# Mutating a nanobody against a lipocalin-like protein

Our target was a lipocalin-like domain-containing protein from Verrucomicrobiales: MKNSSLLSLVLSSMFLLSGTSSRAENLAEILESAGLGTLIGTWVDQDTNGQAISLTYTWRIKDRVLGLSIKAPGDDSEGLIAVDPESGEVMQVSADENGGVGMGQWTEENGVATLILKTVDSDKKEETVKVSHRIENDQLIVGLQNSTTGDAGAITLVRKAE

Our starting nanobody: QVQLVETGGGLVQPGGSLRLSCAASGFTGRVLGTGWARQVPGKGLEWVSYIKVSGSIYYQDSVKGRFTISRDNAKSTVYLQMNSLKPEDTAVYYCATLFTDSEDGEIRFSWGQGTQVTVSS

Backbone model:
Amino acid sequence: MKNSSLLSLVLSSMFLLSGTSSRAENLAEILESAGLGTLIGTWVDQDTNGQAISLTYTWRIKDRVLGLSIKAPGDDSEGLIAVDPESGEVMQVSADENGGVGMGQWTEENGVATLILKTVDSDKKEETVKVSHRIENDQLIVGLQNSTTGDAGAITLVRKAE
Amino acid sequence: QVQLVETGGGLVQPGGSLRLSCAASGFTGRVLGTGWARQVPGKGLEWVSYIKVSGSIYYQDSVKGRFTISRDNAKSTVYLQMNSLKPEDTAVYYCATLFTDSEDGEIRFSWGQGTQVTVSS
Repeated sequence: MKNSSLLSLVLSSMFLLSGTSSRAENLAEILESAGLGTLIGTWVDQDTNGQAISLTYTWRIKDRVLGLSIKAPGDDSEGLIAVDPESGEVMQVSADENGGVGMGQWTEENGVATLILKTVDSDKKEETVKVSHRIENDQLIVGLQNSTTGDAGAITLVRKAE
Repeated sequence: QVQLVETGGGLVQPGGSLRLSCAASGFTGRVLGTGWARQVPGKGLEWVSYIKVSGSIYYQDSVKGRFTISRDNAKSTVYLQMNSLKPEDTAVYYCATLFTDSEDGEIRFSWGQGTQVTVSS
């Protein structure tokens, strides 16, 4: 398995250039450019209407710090997403109810916003996960690829009804 | 067509034990995790326990130390050993699985029909 390929490094550099106008772009503008302008809110799985999984995106600081709350039984987690002012990269830190932590960055793969997240669980087991987000027809499609185990899949989420 | 069949429910006195079984068949893709949820009378569904394909295990706080989930991959069966049962454990227990559909790669969730557990003196 290649956790730090040359391709990942190049993509991170290109994302930096595209998302890092030092004067103009905040995180909200970056989300808009990535087709994620309507990401804010709660998204749930269709099969159980959120009993299995729900994702909630909220501004913790308007337009600059995005909070992610994931609710899943035994796998609740929280994340913060912001732009690193020095590198211009969109960075994420995360932690879960089991003592696991994650750190990573958002990039673009084939035109799709993709998080490359390195995680360490409470047993110090390390994994690398890619998480893609796209919004189509008012559905959030989340692609998942565990680069350490080779597991892959996608889940389609819908907005929680209000 | 995915089928999940729960067995092992019944009537038991407080302090007693039951073992639930969930037999699974019909998967076309990969099973990512299997677990148990329960429908307590007057309440919504709540997760009790689950085991991921990796072997990682979750227990709801109210059952920790009393319930044990286990898996027999050769039999495609997941078990819930329930000890020291209390009246508040009375519920319909559903087996549930998260899996990939081999035809489109979509992650799906499926439930069994449920088995009744009644804890009453």

The site comprised target strand residues Leu144 and Asp151 to Thr156, with loops around Asp47, Ala52, Pro73 and Glu97. Numbering is sequential along each chain, without an antibody scheme. Every structure and effect here is a model's prediction, unverified by measurement.

## 1. Y58S/G105Y/E106R

We began with the binder's Tyr58 in CDR2 and Gly105 and Glu106 in CDR3. The model could not place the starting nanobody reliably, so their partners were unknown. The predicted outcome was an essentially unchanged complex, still without a settled position. We kept the original.

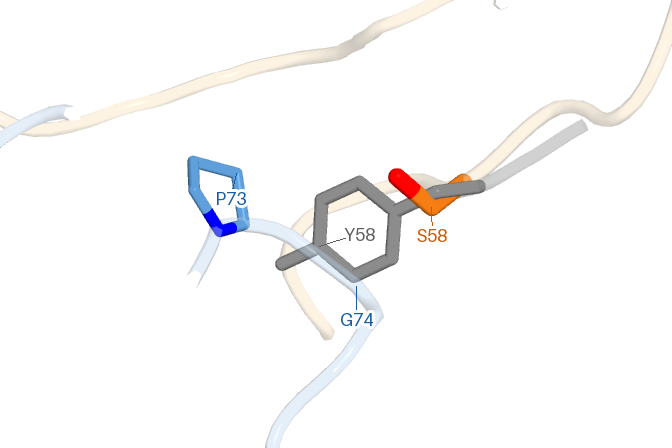
Y58S near target Pro73 and Gly74, with the old side chain gray, the new one orange and target residues blue. In every panel, a dashed line is a polar contact in that particular model; some don't hold up in repeat predictions, and the text doesn't count them.

## 2. K52L/I107W

Next, the binder's CDR2 Lys52 lost its charge and CDR3 Ile107 grew, neither having known contacts. This rendered the binder less potent in the prediction. Its placement remained uncertain, leaving no structural explanation.

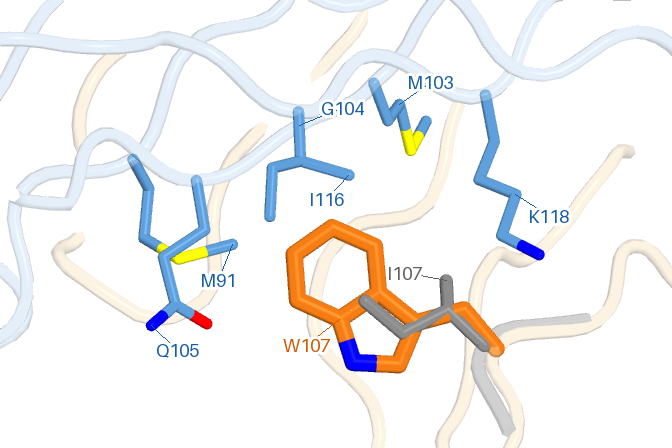
I107W near target Met91, Met103 and Ile116, with the old binder laid onto the new pose.

## 3. R30K/Y58S/R108L

These mutations touched all three CDRs, again at residues without established partners. Per the model, they probably lowered affinity. No dependable binding mode emerged to tell us why.

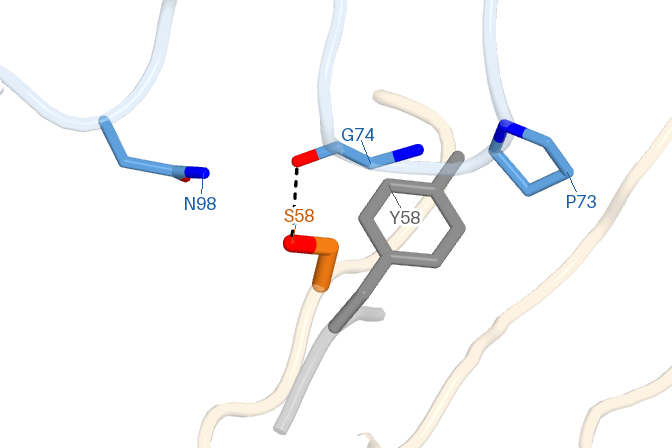
Y58S near target Pro73, Gly74 and Asn98.

## 4. I107A/R108L/F109W

Here three CDR3 neighbors changed together, their contacts still unknown. The set appeared detrimental to predicted binding. This variant also floated without a reliable position, and the original remained the running best.

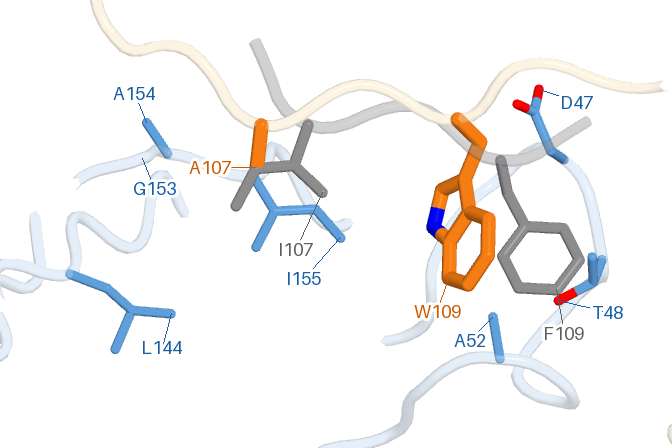
I107A and F109W near target Asp47, Ala52 and Ile155.

## 5. L32Y/E106Q

The binder's CDR1 Leu32 became aromatic and CDR3 Glu106 became neutral; neither had an assigned partner. Probably, the pair left the binder holding the target more tightly, as modelled, and it became the running best.

Now we had a credible interface. Gln106 lay against target Ala154 and hydrogen-bonded to Thr156, while Tyr32 made no persistent contact. Shedding a negative charge may have suited this acidic site, though neither mutation was tested alone.

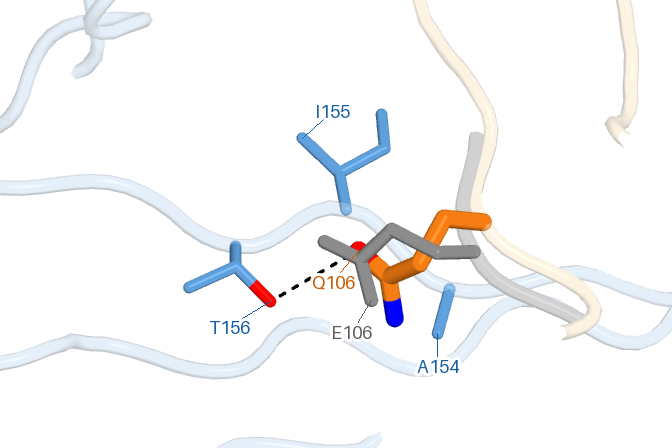
E106Q beside target Ala154, Ile155 and Thr156.

## 6. R30S/I107V

The binder's Arg30 formed a salt bridge with target Asp151. Its Ile107 rested on target Gly153 and Ile155 and made a backbone hydrogen bond with Ala154. The computed outcome of shortening both was a greatly destabilized complex. The defined binding mode vanished, plausibly through lost charge pairing, reduced packing or both.

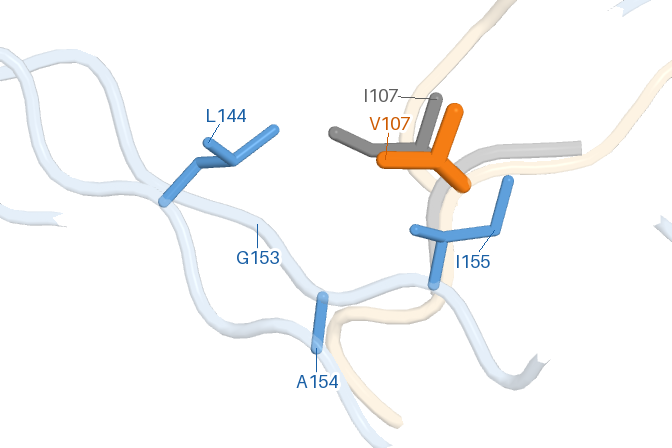
I107V near target Leu144, Gly153, Ala154 and Ile155.

## 7. Y58L/G105D/F109L

The binder's Tyr58 leaned on target Pro73, Phe109 on target Ala52, and Gly105 bonded backbone to backbone with target Ala154. Replacing them rendered the binder far less potent in the model, with no trustworthy placement. Leucines may have covered less surface than the rings, and aspartate may have disturbed the backbone pairing.

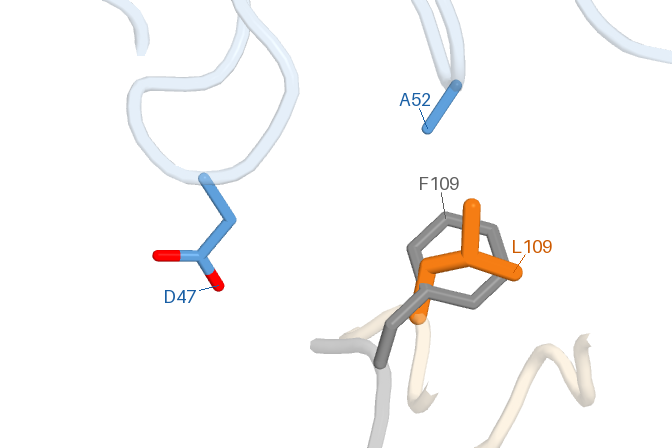
F109L near target Asp47 and Ala52.

## 8. Y50W/Y58W/T100K

In the binder's CDR2, Tyr50 had no lasting contact and Tyr58 touched target Pro73; CDR3 Thr100 only grazed target Ala152. Per the model, these mutations probably boosted affinity greatly, and we carried all three forward.

Trp50 now covered target Pro73, while Trp58 lay on Gly74 and hydrogen-bonded to Glu97. Lys100 formed a salt bridge with target Asp151 and a hydrogen bond to the Ala152 backbone. The binder's Tyr32 also engaged Asp151, and its Leu45 backbone bonded to target Gln51. Broad rings on an exposed loop and a positive charge beside an aspartate could both have helped.

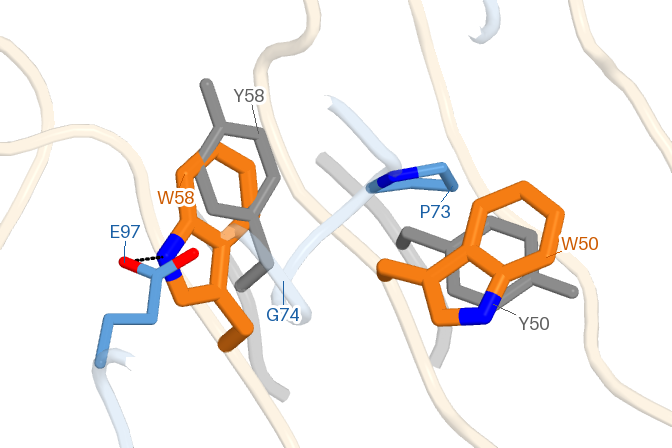
Y58W and Y50W beside target Pro73, Gly74 and Glu97.

## 9. K52S/F109D

The binder's Lys52 paired with target Asp75, and Phe109 nestled among target Ala52, Ile53 and Pro73. The mutations appeared severely detrimental to predicted binding, and the nanobody could no longer be placed. Serine cannot form that salt bridge, and aspartate presumably suited the nonpolar patch poorly.

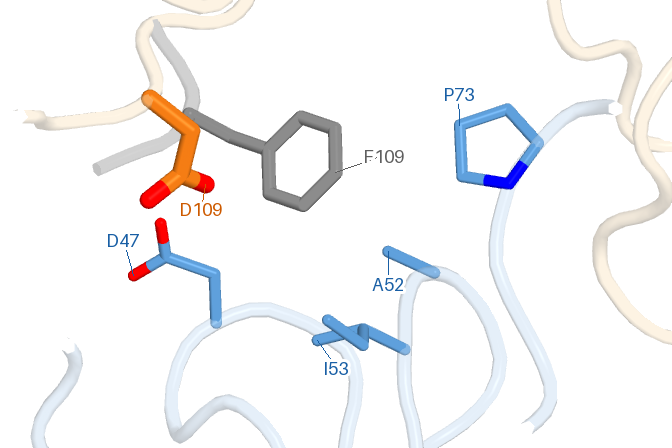
F109D near target Asp47, Ala52, Ile53 and Pro73, with the variant laid onto the earlier design's pose.

## 10. Y32R/W50H

The binder's Tyr32 packed against and hydrogen-bonded to target Asp151, while Trp50 covered target Pro73. Probably, these mutations left it binding much less tightly in the model.

Yet Arg32 made a salt bridge with Asp151, and His50 touched Pro73 and bonded to its backbone. Elsewhere, contacts rearranged: the binder's Leu45, Trp47 and Trp58 lost hydrogen bonds to target Gln51, Ala52 and Glu97, respectively, while others formed. The interface may have shifted, but the contacts did not clearly explain so large a loss.

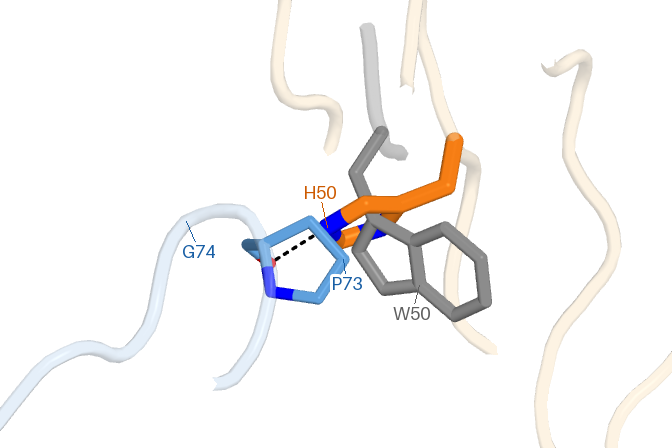
W50H beside target Pro73 and Gly74.

## 11. K100I/Q106L/I107S

These binder residues lined the target strand: Lys100 at Asp151 and Ala152, Gln106 at Ala154 and Thr156, and Ile107 at Gly153 to Ile155. The predicted outcome was a strongly destabilized complex with no settled arrangement. Swapping polar and nonpolar character likely mismatched the side chains with their partners.

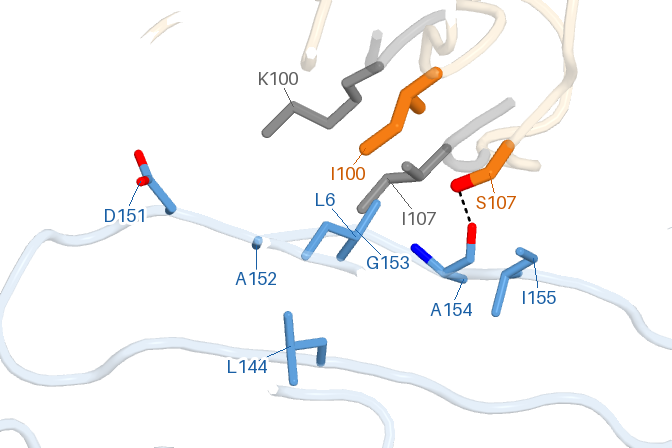
I107S and K100I near target Leu144 and Asp151 to Ile155.

## 12. F99D

The binder's CDR3 Phe99 had no consistent target contact. Aspartate there rendered the binder more potent in the prediction, giving us a new running best. Asp99 made no consistent contact either, so the interface did not explain the gain; an effect on loop shape was one possibility.

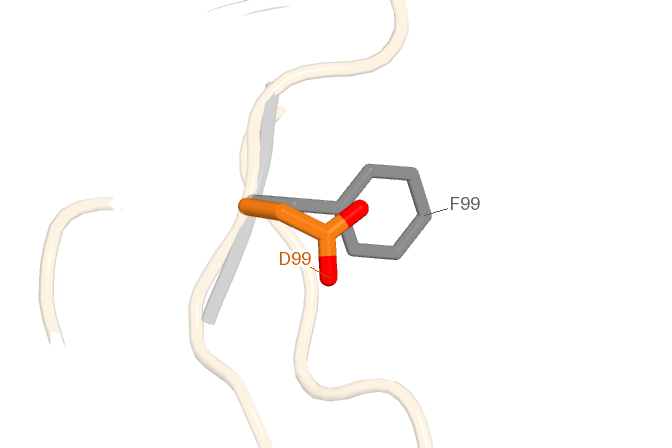
F99D, with no target residue close enough to be drawn.

## 13. S54D/D101N

Neither the binder's CDR2 Ser54 nor its CDR3 Asp101 regularly touched the target. Per the model, mutating them probably did not alter affinity. The replacements also stayed clear, which may explain the indifference, and we did not keep them.

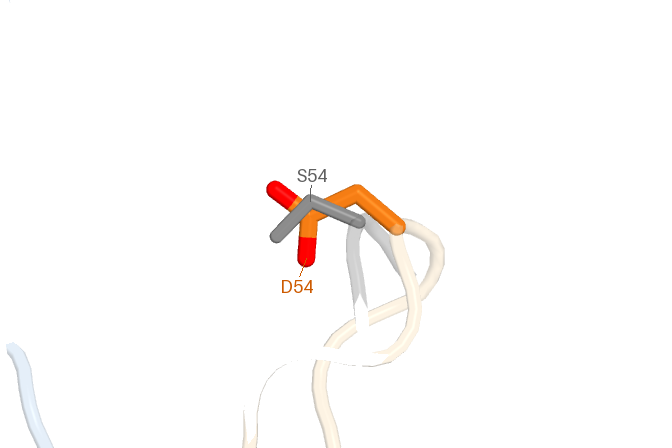
S54D, with no target residue close enough to be drawn.

## 14. K52V/K100H

The binder's Lys52 and Lys100 formed salt bridges with target Asp75 and Asp151, respectively. Exchanging them appeared highly detrimental to modelled binding, and the placement became unreliable. Valine and a largely neutral histidine probably could not supply the same charge or reach.

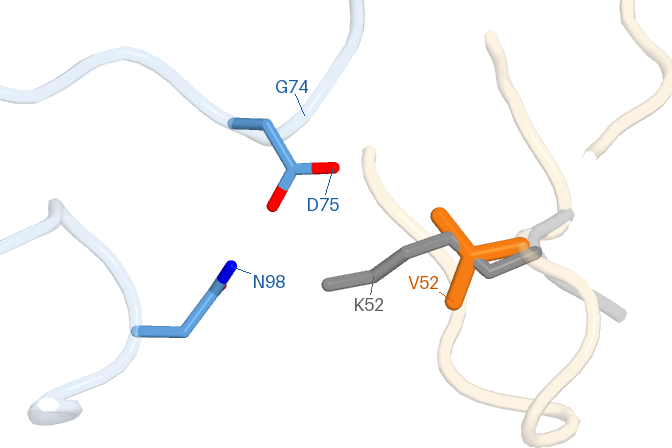
K52V near target Gly74, Asp75 and Asn98, with the variant laid onto the earlier design's pose.

## 15. K100T/Q106E

These mutations restored original binder residues, replacing Lys100, paired with target Asp151, and Gln106, which met target Ala154 and Thr156. Probably, they left the binder gripping far less tightly, as computed.

Glu106 still hydrogen-bonded to target Thr156, but Thr100 merely brushed Ala152, and the binder's Tyr32 lost its hydrogen bond to Asp151. The missing salt bridge and added negative charge were both plausible causes.

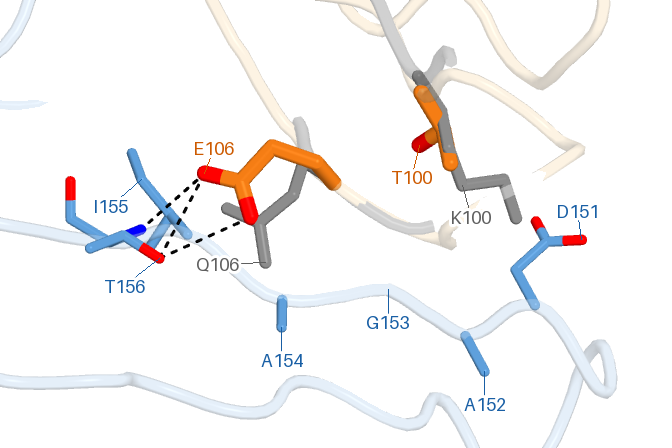
Q106E and K100T beside target Asp151 to Thr156.

## What this target wants

The best design, from step 12, carried L32Y/Y50W/Y58W/F99D/K100T reversed to read T100K at that position, plus E106Q, and was predicted to bind far better than the start: QVQLVETGGGLVQPGGSLRLSCAASGFTGRVYGTGWARQVPGKGLEWVSWIKVSGSIWYQDSVKGRFTISRDNAKSTVYLQMNSLKPEDTAVYYCATLDKDSEDGQIRFSWGQGTQVTVSS

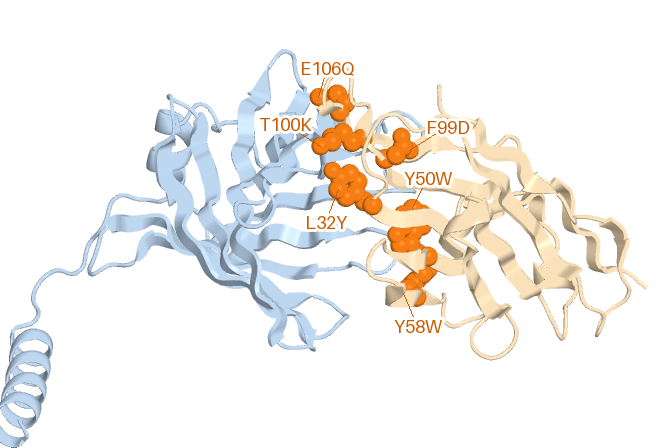
The final complex, with the target pale blue, the binder pale orange and mutated side chains as orange spheres.

The predictions favored positive binder residues opposite the target's aspartates: Arg30 and Lys100, supported by Tyr32, at Asp151, and Lys52 at Asp75. Along the target strand, they favored binder Gly105 and Ile107 pairing backbones with Ala154, the isoleucine covering Gly153 and Ile155, and neutral Gln106 bonding to Thr156.

They also favored large binder aromatics on the target's loops: Trp50 on Pro73, Trp58 on Gly74, and Phe109 on Ala52, Ile53 and Pro73. Framework Leu45, Trp47 and Trp111, never mutated, added contacts around target Thr48, Gln51 and Ala52.

Designs that removed the salt bridges, shrank these hydrophobic side chains or put acids at binder positions 105, 106 or 109 fared poorly in the model, although those mutations always came in combination. The only isolated mutation favored aspartate at binder position 99, outside the steady contacts.